A tryptophan on one of the target's β-strands is the landmark of this binding site, its broad indole ring facing the binder. The target is a DUF35 domain-containing protein from Actinomycetes, possibly just one domain of it, and the starting design is an 82-residue minibinder.

Target sequence: MAYLSPELFATTDPLRLAGSRCLNCGHVHFPPGEQCPNCAEGESRRFALPEHGVVWTWTVQRFAPKAPYVVADEGFMPFAVGYVDLDCVLVESVLLGPLDKLSIGTPVRLVSCQLGGSDDMQSYAFSA

Starting binder: GEIEDEALRKYLLPEYDEDEEVYARATQNEDGSFTVTLTREGEIENEFAIPKEMVAEIKSGKPTSEEAQKILRLIKRYFFNQ

Co-folded model of the target and the binder:
């Protein structure tokens, strides 16, 4: 099973995202990386993130973008994207589940999902 | 449209296109968070939420925290389709 951004994962079975913690200031960040975004001289170390969290904030897009940025919107499916609070870090993610029940604080868990029409590539989402 | 918080509306929702009947509303929820909706021709187009702890910083018009920047990037990309 191939993942679209494999560097984002600590493991894929069980599924866990990776974050990094700065060895100097303790700041946790996602995506993972060796350089701390919080302090100029910090070096960060990679670790596995929790798989459960809560919705911190969300957006829902119900219509396709308007011209000149827009292609035809027939077949457009409303979708949600937001930040999930894993306690140690906020992670941007597609949010799966009933859109009419989406709220700040909704419990969610990490899942794999396929992007668009590509059956060969997996990504991540958080599901209610 | 109806806007419950004008400062938040002006900062987050730039110029409306009155010719297309586009309206924005920012409504405070009971838990202190805000829900912002964009409506076109009577239909809700896009929505987003602002956590209560972020409201004051965003309303200031000069948000600098990492958390506020995350919210603003999310809004720009998905609420305004940019």
């Amino acid at each position: 099973m191939a993942y679209l951004s494999p560097e984002l994962f600590a493991t894929t079975d069980p599924l866990r995202l990776a974050g990094s913690r700065c060895l100097n200031c303790g700041h946790v960040h996602f995506p993972p990386g060796e350089q701390c975004p919080n302090c100029a001289e910090g070096e960060s170390r990679r670790f596995a993130l929790p798989e459960h969290g809560v919705v911190w904030t969300w957006t829902v897009q119900r219509f396709a973008p308007k011209a000149p940025y827009v292609v035809a919107d027939e077949g457009f499916m409303p979708f949600a994207v937001g930040y999930v609070d894993l306690d140690c870090v906020l992670v941007e993610s597609v949010l799966l589940g009933p859109l009419d029940k989406l709220s700040i604080g909704t419990p969610v868990r990490l899942v794999s999902c396929q992007l668009g029409g590509s059956d060969d590539m997996q990504s991540y989402a958080f599901s209610a | 449209g109806e806007i419950e918080d004008e400062a938040l509306r002006k900062y987050l929702l730039p110029e409306y296109d009155e010719d297309e009947e586009v309206y924005a509303r920012a409504t405070q929820n009971e838990d202190g968070s805000f829900t912002v909706t964009l409506t076109r021709e009577g239909e809700i187009e896009n929505e987003f939420a602002i956590p209560k702890e972020m409201v004051a910083e965003i309303k200031s018009g000069k948000p600098t925290s990492e958390e506020a920047q995350k919210i603003l990037r999310l809004i720009k990309r998905y609420f305004f389709n940019q």

Every structure and binding outcome here comes from computer prediction, and none is measured.

That tryptophan is target Trp56, met by binder Pro51, Glu53, Met54, Glu67 and Ile71. The binder's third strand pairs with the target strand running toward Arg62, while its third helix lies across target Thr59, Val81, Tyr83 and Leu90. All substitutions are in the binder. Each variant is built on and compared with the reference, the best design so far, which at first is the starting design.

Q: What happens with Phe48Asp + Tyr78Glu?

A: Predicted affinity is lower. Phe48, on the pairing strand, rests against target Thr59, whereas aspartate hydrogen-bonds to it. Tyr78, on the third helix, covers target Val81 and hydrogen-bonds to target Glu92; glutamate does neither and touches Thr59 instead. Two carboxylates probably suit this partly nonpolar surface less well than two rings, though their effects cannot be separated.

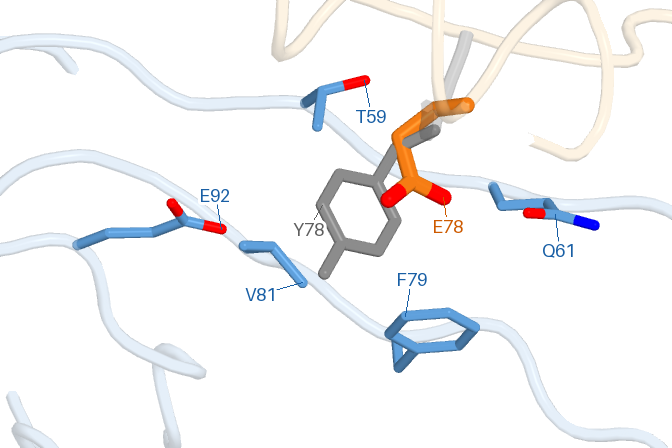
Tyr78Glu near target Thr59, Val81 and Glu92, with the old side chain gray, the new one orange and target residues blue. Only one of the repeated predictions is pictured each time, with dashes for its possible hydrogen bonds; a bond that most other predictions lack is treated as absent in the text.

Q: How does Ala49Asn + Tyr78Leu fare?

A: It is a much poorer predicted binder. On the pairing strand, Asn49 keeps alanine's backbone hydrogen bonds to target Thr57 and Trp58 and its contact with target Trp58 and Ile104. Leu78 reaches target Thr59 but gives up Val81 and Glu92. Losing the tyrosine may be the cost, or a polar amide may sit badly between greasy neighbours.

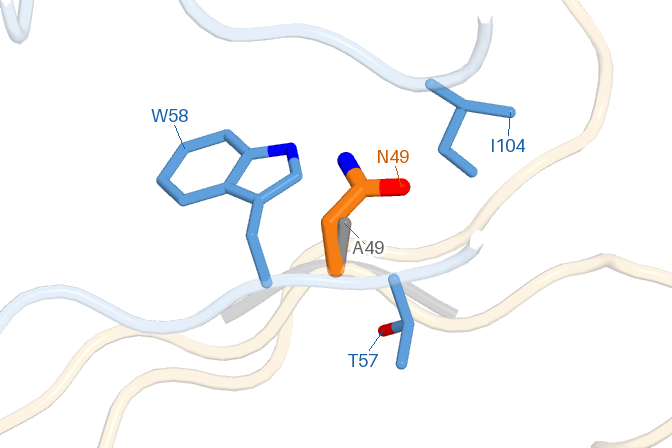
Ala49Asn beside target Thr57, Trp58 and Ile104.

Q: What about Phe48Tyr + Asn81Trp?

A: The ranking is about the same. Tyr48 meets target Thr59 as phenylalanine does. Near the binder's C-terminus, Trp81 keeps the contact with target Pro65 and trades a hydrogen bond to target Gln61 for contact with target Phe79. The exchange may simply be an even one.

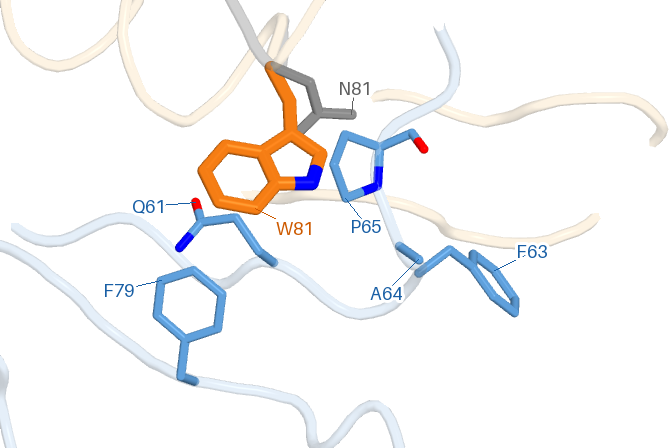
Asn81Trp among target Gln61, Pro65 and Phe79.

Q: Where does Ile3Glu + Ala49Gly land?

A: It ranks level with the reference. Position 3, in a loop, has no lasting contact with the target in either form. Gly49 loses the methyl group that touches target Trp58 and Ile104 but retains the backbone hydrogen bonds. In this setting, the backbone seems to matter more than the methyl.

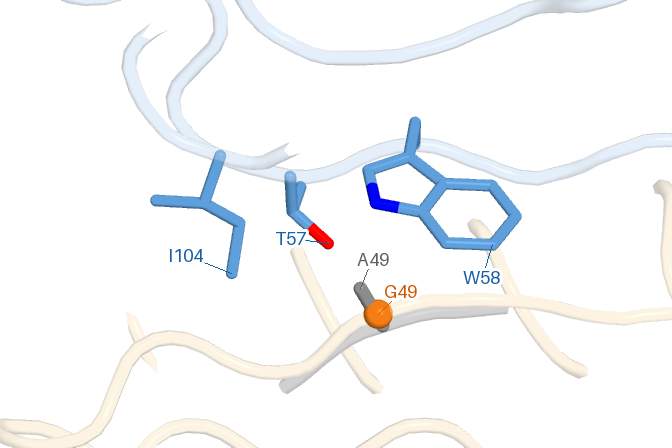
Ala49Gly with target Thr57, Trp58 and Ile104.

Q: What does Glu45Asp + Met54Arg do?

A: It ranks lower. Asp45, on the pairing strand, still bonds backbone to backbone with target Arg62 and touches target Phe63. Arg54, on the second helix, lies against target Trp56 as methionine does. Binder Asn46 loses its hydrogen bond to the Arg62 backbone, but otherwise the contacts offer little explanation.

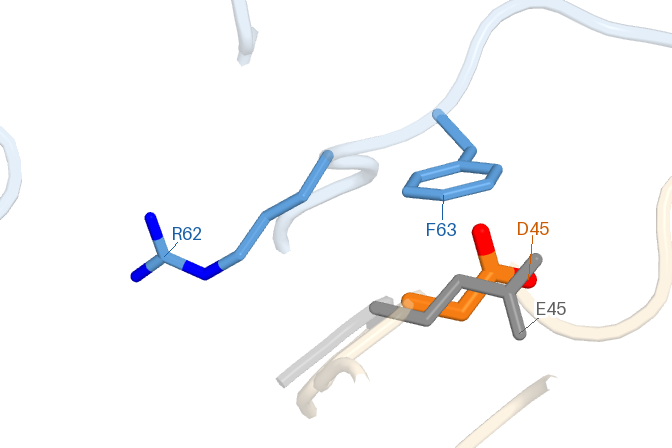
Glu45Asp next to target Arg62 and Phe63.

Q: And Glu45Asp + Lys70Ile?

A: This is a poorer predicted binder. Asp45 again preserves glutamate's contacts. On the third helix, the long Lys70 side chain spans target Tyr83 and Leu90, while the shorter isoleucine reaches only Tyr83. Reach could matter here, but aspartate is shared with the previous variant and is also a suspect.

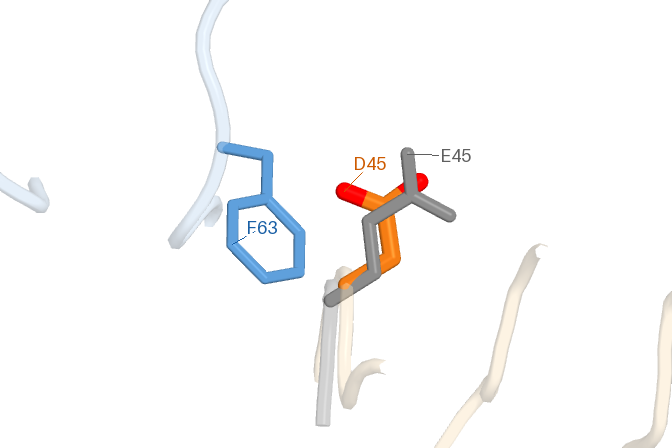
Glu45Asp alongside target Phe63.

Q: How does Arg40Ala + Asn46Gly compare?

A: Predicted affinity is essentially unchanged. Position 40, on the second strand, holds no persistent target contact with either residue. On the pairing strand, Asn46 leans on target Gln61 and hydrogen-bonds to the target Arg62 backbone, whereas glycine only grazes Val60 and Arg62. Both original side chains appear dispensable in this reference.

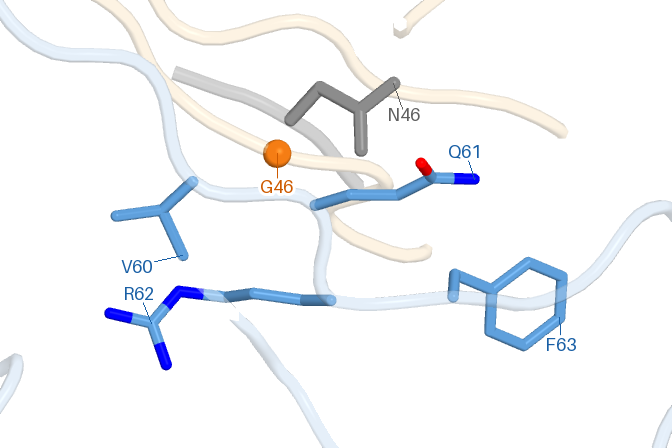
Asn46Gly near target Val60, Gln61, Arg62 and Phe63.

Q: What follows from Ser33Trp + Pro51Ala?

A: Predicted affinity is far lower. On the second strand, tryptophan turns serine's glancing contact into packing against target Trp58, Ser103 and Ile104. In the loop after the pairing strand, alanine loses proline's hold on target Trp56 and Thr57 and only brushes Ile104. Binder Glu45 also comes unpaired from target Arg62. Either the added bulk or the missing proline could be shifting the strand.

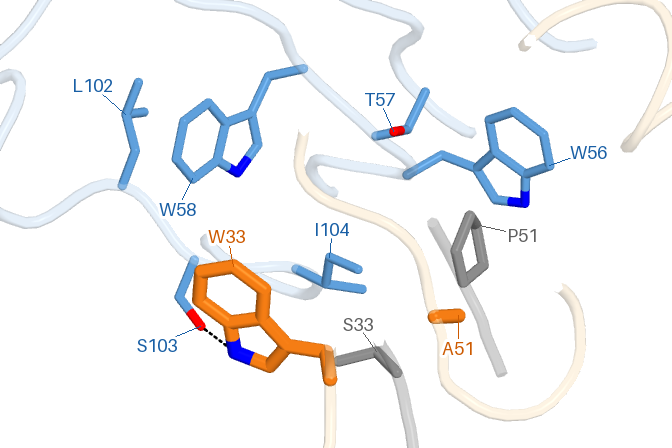
Ser33Trp + Pro51Ala around target Trp56, Thr57, Trp58, Ser103 and Ile104.

Q: What is the result of Pro51Ile + Tyr78Thr?

A: The variant ranks far lower. Ile51 keeps target Trp56 and Ile104 but lets go of Thr57. Thr78 loses target Val81 and Glu92 and scarcely reaches Thr59 and Gln61. Every replacement of Tyr78 so far accompanies a drop, suggesting that its ring and hydroxyl are valuable, although it never changes alone.

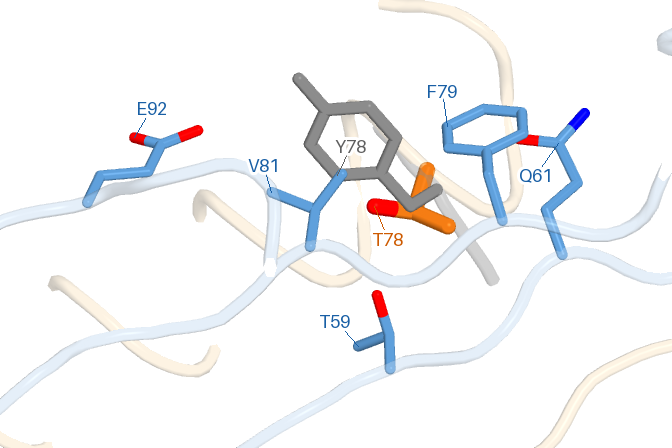
Tyr78Thr with target Thr59, Gln61, Val81 and Glu92.

Q: Does Glu20Leu + Arg73Glu move the prediction?

A: Not appreciably. Loop position 20 stays free of steady contact, and on the third helix Glu73 loses only arginine's faint touch on target Tyr83. Binder Arg77 gains a salt bridge to target Glu92, but that bridge also appears in several lower-ranked variants, so it says little by itself.

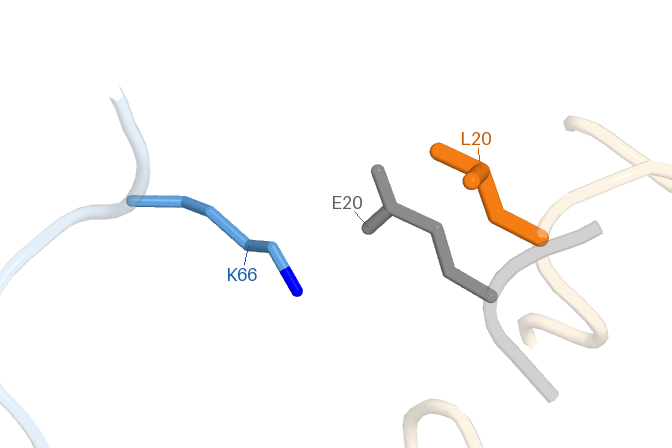
Glu20Leu and target Lys66.

Q: What do we get from Asp17Asn + Leu74Ala?

A: We get a much poorer predicted binder. Loop position 17 has no regular target partner before or after. Leu74 extends from the third helix onto target Thr59, Val81, Gly82 and Tyr83, and alanine loses all of these. The likeliest cause is a gap left in the hydrophobic packing between helix and sheet.

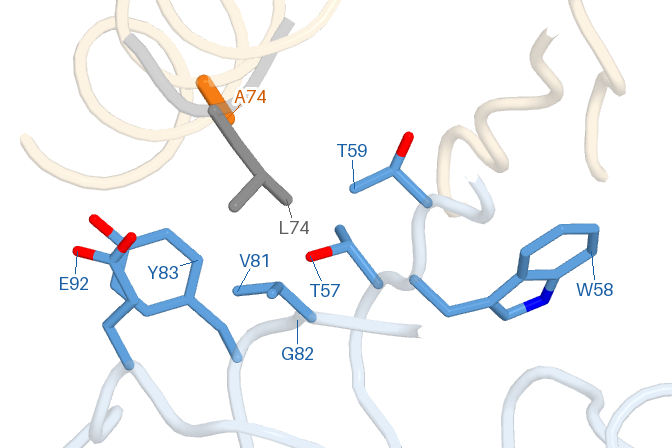
Leu74Ala facing target Thr59, Val81, Gly82 and Tyr83.

Q: How does Glu20Lys + Glu53Phe rank?

A: It ranks lower. Position 20 again makes no lasting contact. On the second helix, Phe53 replaces glutamate's hydrogen bond to target Trp56 with nonpolar contact, while binder Pro51 and Met54 both lose touch with that tryptophan. The new ring may displace neighbours that already cover it well.

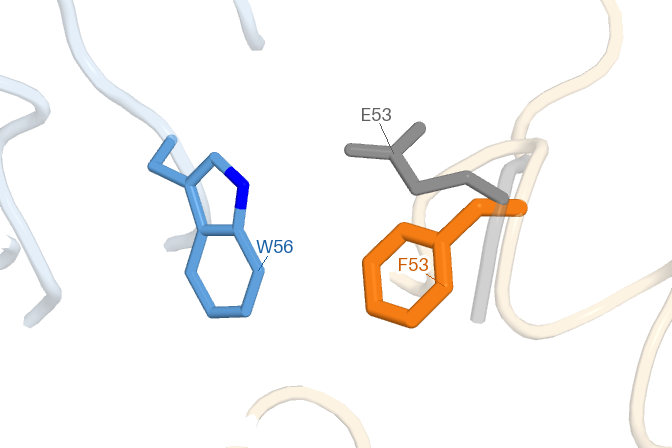
Glu53Phe beside target Trp56.

Q: What about Glu20Pro + Glu45Leu?

A: Predicted affinity stays about where it was. Pro20, like glutamate, forms no stable target contact. Leu45 keeps the backbone pairing with target Arg62 and the contact with target Phe63. Neither interaction requires a charge, which may be why leucine is tolerated here.

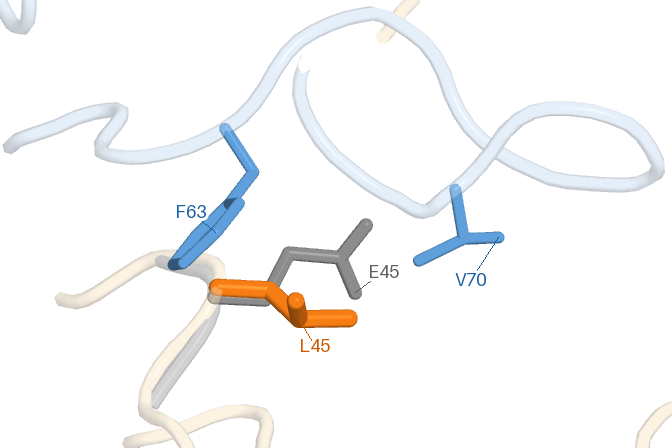
Glu45Leu near target Phe63 and Val70.

Q: And Glu45Leu + Phe48Leu?

A: Predicted affinity is higher, and this variant becomes the reference. Leu45 maintains the contacts with target Arg62 and Phe63, and Leu48 takes over phenylalanine's place against target Thr59. Since Glu45Leu brought no gain in the previous pairing, Phe48Leu is the more likely contributor. A smaller nonpolar side chain may fit better, though the contacts do not show why.

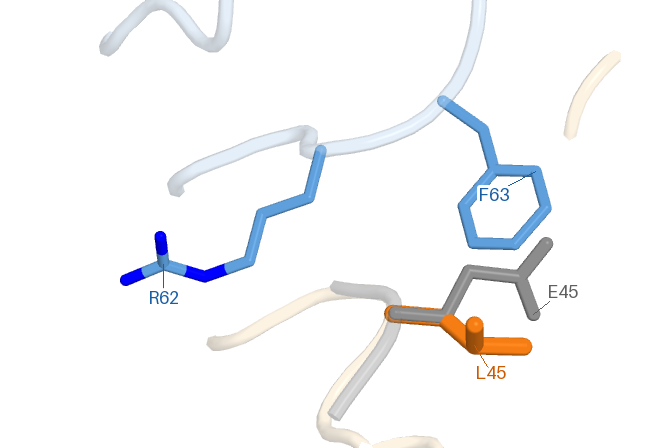
Glu45Leu next to target Arg62 and Phe63.

Q: What happens with Leu45Glu + Pro51Gln?

A: It is a better predicted binder and becomes the reference, carrying Leu48 forward. Gln51 stays against target Trp56 and Ile104, leaves Thr57, and hydrogen-bonds to the Trp56 backbone, which the side chains of proline, alanine and isoleucine cannot do. Binder Glu53 loses its own bond to Trp56. The restored Glu45 bonds to target Arg62 through backbone but leaves Phe63.

Elsewhere, binder Val22 meets target Phe63, binder Leu38 meets target Pro65, and binder Arg40 forms a salt bridge with target Asp73. The gain may owe as much to this wider grip on the target's loop as to the new hydrogen bond.

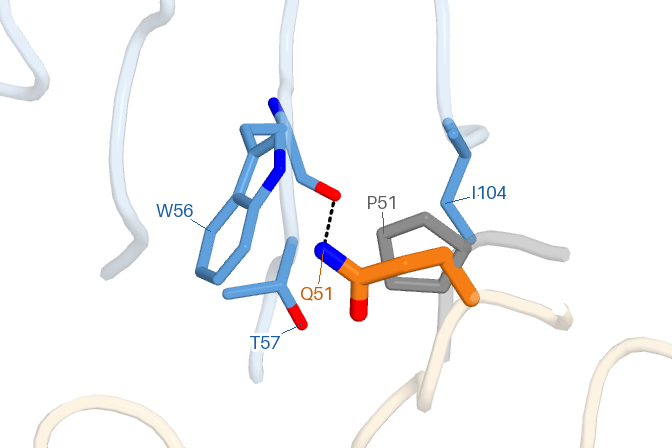
Pro51Gln with target Trp56, Thr57 and Ile104.

Q: How does Arg40Glu + Glu45Leu fare?

A: It ranks far lower. Arg40 now lies against target Phe63 and pairs with target Asp73; glutamate loses both and merely skims target Lys66. Leu45 recovers Phe63, but binder Val22, Leu38 and Ile44 lose contacts with that loop. Reversing the charge near an aspartate is a plausible cause. Arg40 was replaceable earlier, when it had no partner.

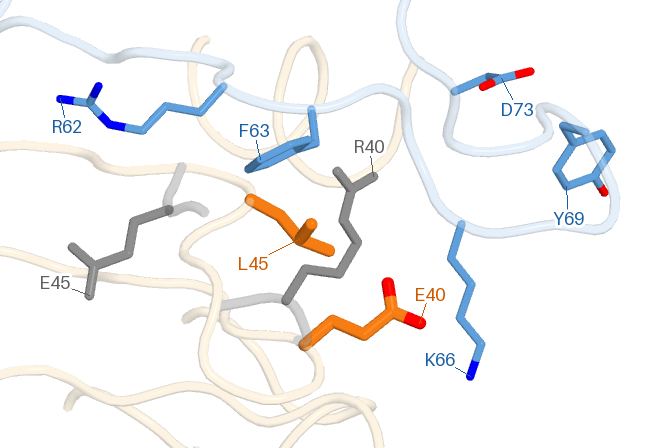
Arg40Glu + Glu45Leu among target Arg62, Phe63, Lys66 and Asp73.

Q: What does Ala49Gly + Asn81Gly do?

A: Predicted affinity is much lower. Gly49 again keeps its backbone bonds and sheds the packing against target Trp58 and Ile104. Position 81 goes from light contact with target Ala64, Pro65 and Lys66 to light contact with Tyr69. Binder Val22, Leu38 and Arg40 lose their hold on target Phe63 and Pro65. Ala49Gly was tolerated before, so the difference may lie in Gly81 or in this reference's greater sensitivity to flexibility.

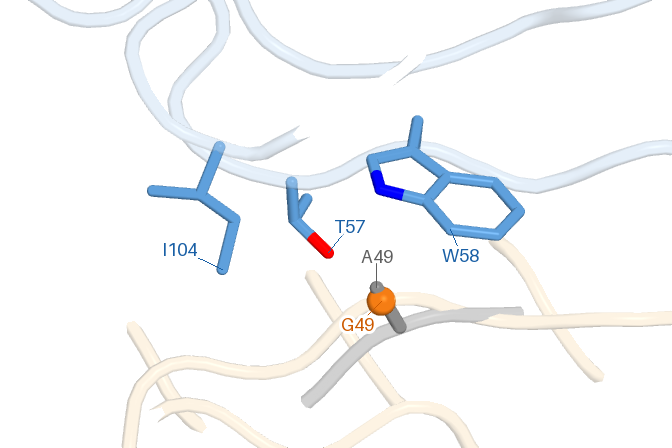
Ala49Gly beside target Thr57, Trp58 and Ile104.

Q: Where does Arg40Glu + Gln51Pro land?

A: It is a poorer predicted binder. Glu40 rests against target Lys66 in place of Phe63 and Asp73. Pro51 regains target Thr57 but cannot make the hydrogen bond to the Trp56 backbone. The loop contacts of binder Val22 and Leu38 disappear as well. Each substitution removes a polar interaction, and either could account for the drop.

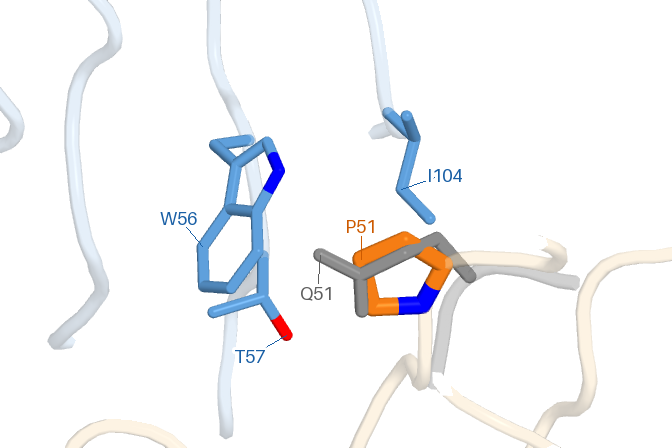
Gln51Pro with target Trp56, Thr57 and Ile104.

Q: And Ile44Val + Gln51Pro?

A: Predicted affinity is lower. On the pairing strand, Ile44 sits against target Arg62 and Phe63, which the shorter valine hardly reaches. Pro51 again exchanges the Trp56 backbone bond for contact with target Thr57, and binder Val22, Leu38 and Arg40 lose packing against the loop. Both returns to proline rank lower, which supports glutamine without isolating it.

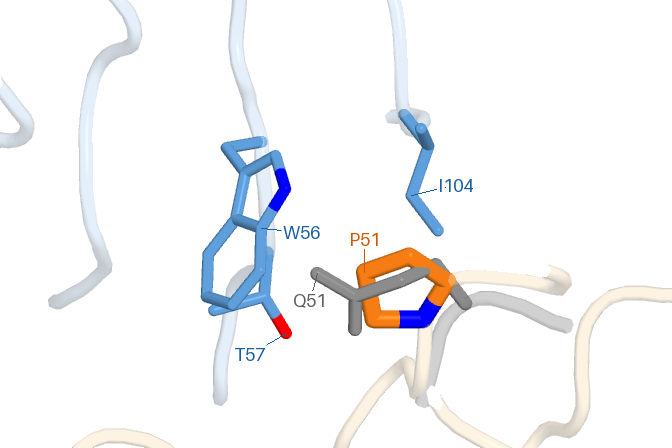
Gln51Pro near target Trp56, Thr57 and Ile104.

The best design overall is the reference produced by Leu45Glu + Pro51Gln. With position 45 back to glutamate, it differs from the start only by Phe48Leu + Pro51Gln. It ranks higher than the starting design, and its interface is predicted with confidence.

Final binder: GEIEDEALRKYLLPEYDEDEEVYARATQNEDGSFTVTLTREGEIENELAIQKEMVAEIKSGKPTSEEAQKILRLIKRYFFNQ

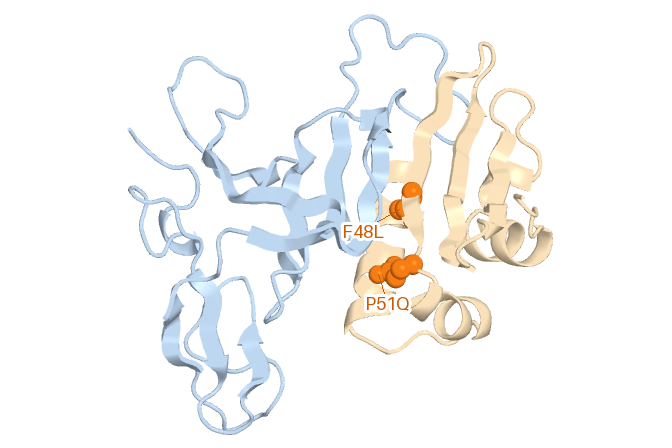
The whole final complex, with the target pale blue, the binder pale orange and the side chains that differ from the start as orange spheres.

The predictions favor a binder strand whose backbone, at positions 45, 47 and 49, pairs with the target from Thr57 to Arg62. Along it, they favor leucine at 48 against target Thr59 and a small alanine at 49 beside target Trp58 and Ile104. At target Trp56, the preferred arrangement is a glutamine at 51 that can bond to the backbone, with binder Met54, Glu67 and Ile71 around the ring.

On the third helix, they favor a substantial hydrophobic residue at 74, tyrosine at 78 over target Val81, and a long side chain at 70 spanning target Tyr83 and Leu90. Around target Phe63 and Pro65, they favor nonpolar contact from binder Val22, Leu38 and Ile44, with a positive charge at 40 facing target Asp73.

The changes to avoid are shrinking Leu74, replacing Tyr78 with a smaller residue, putting an acid at 40 or aspartate at 45, crowding target Trp56 with a ring at 53, and introducing glycines at both 49 and 81. Because the substitutions come in pairs, each of these preferences remains an inference from computed outcomes.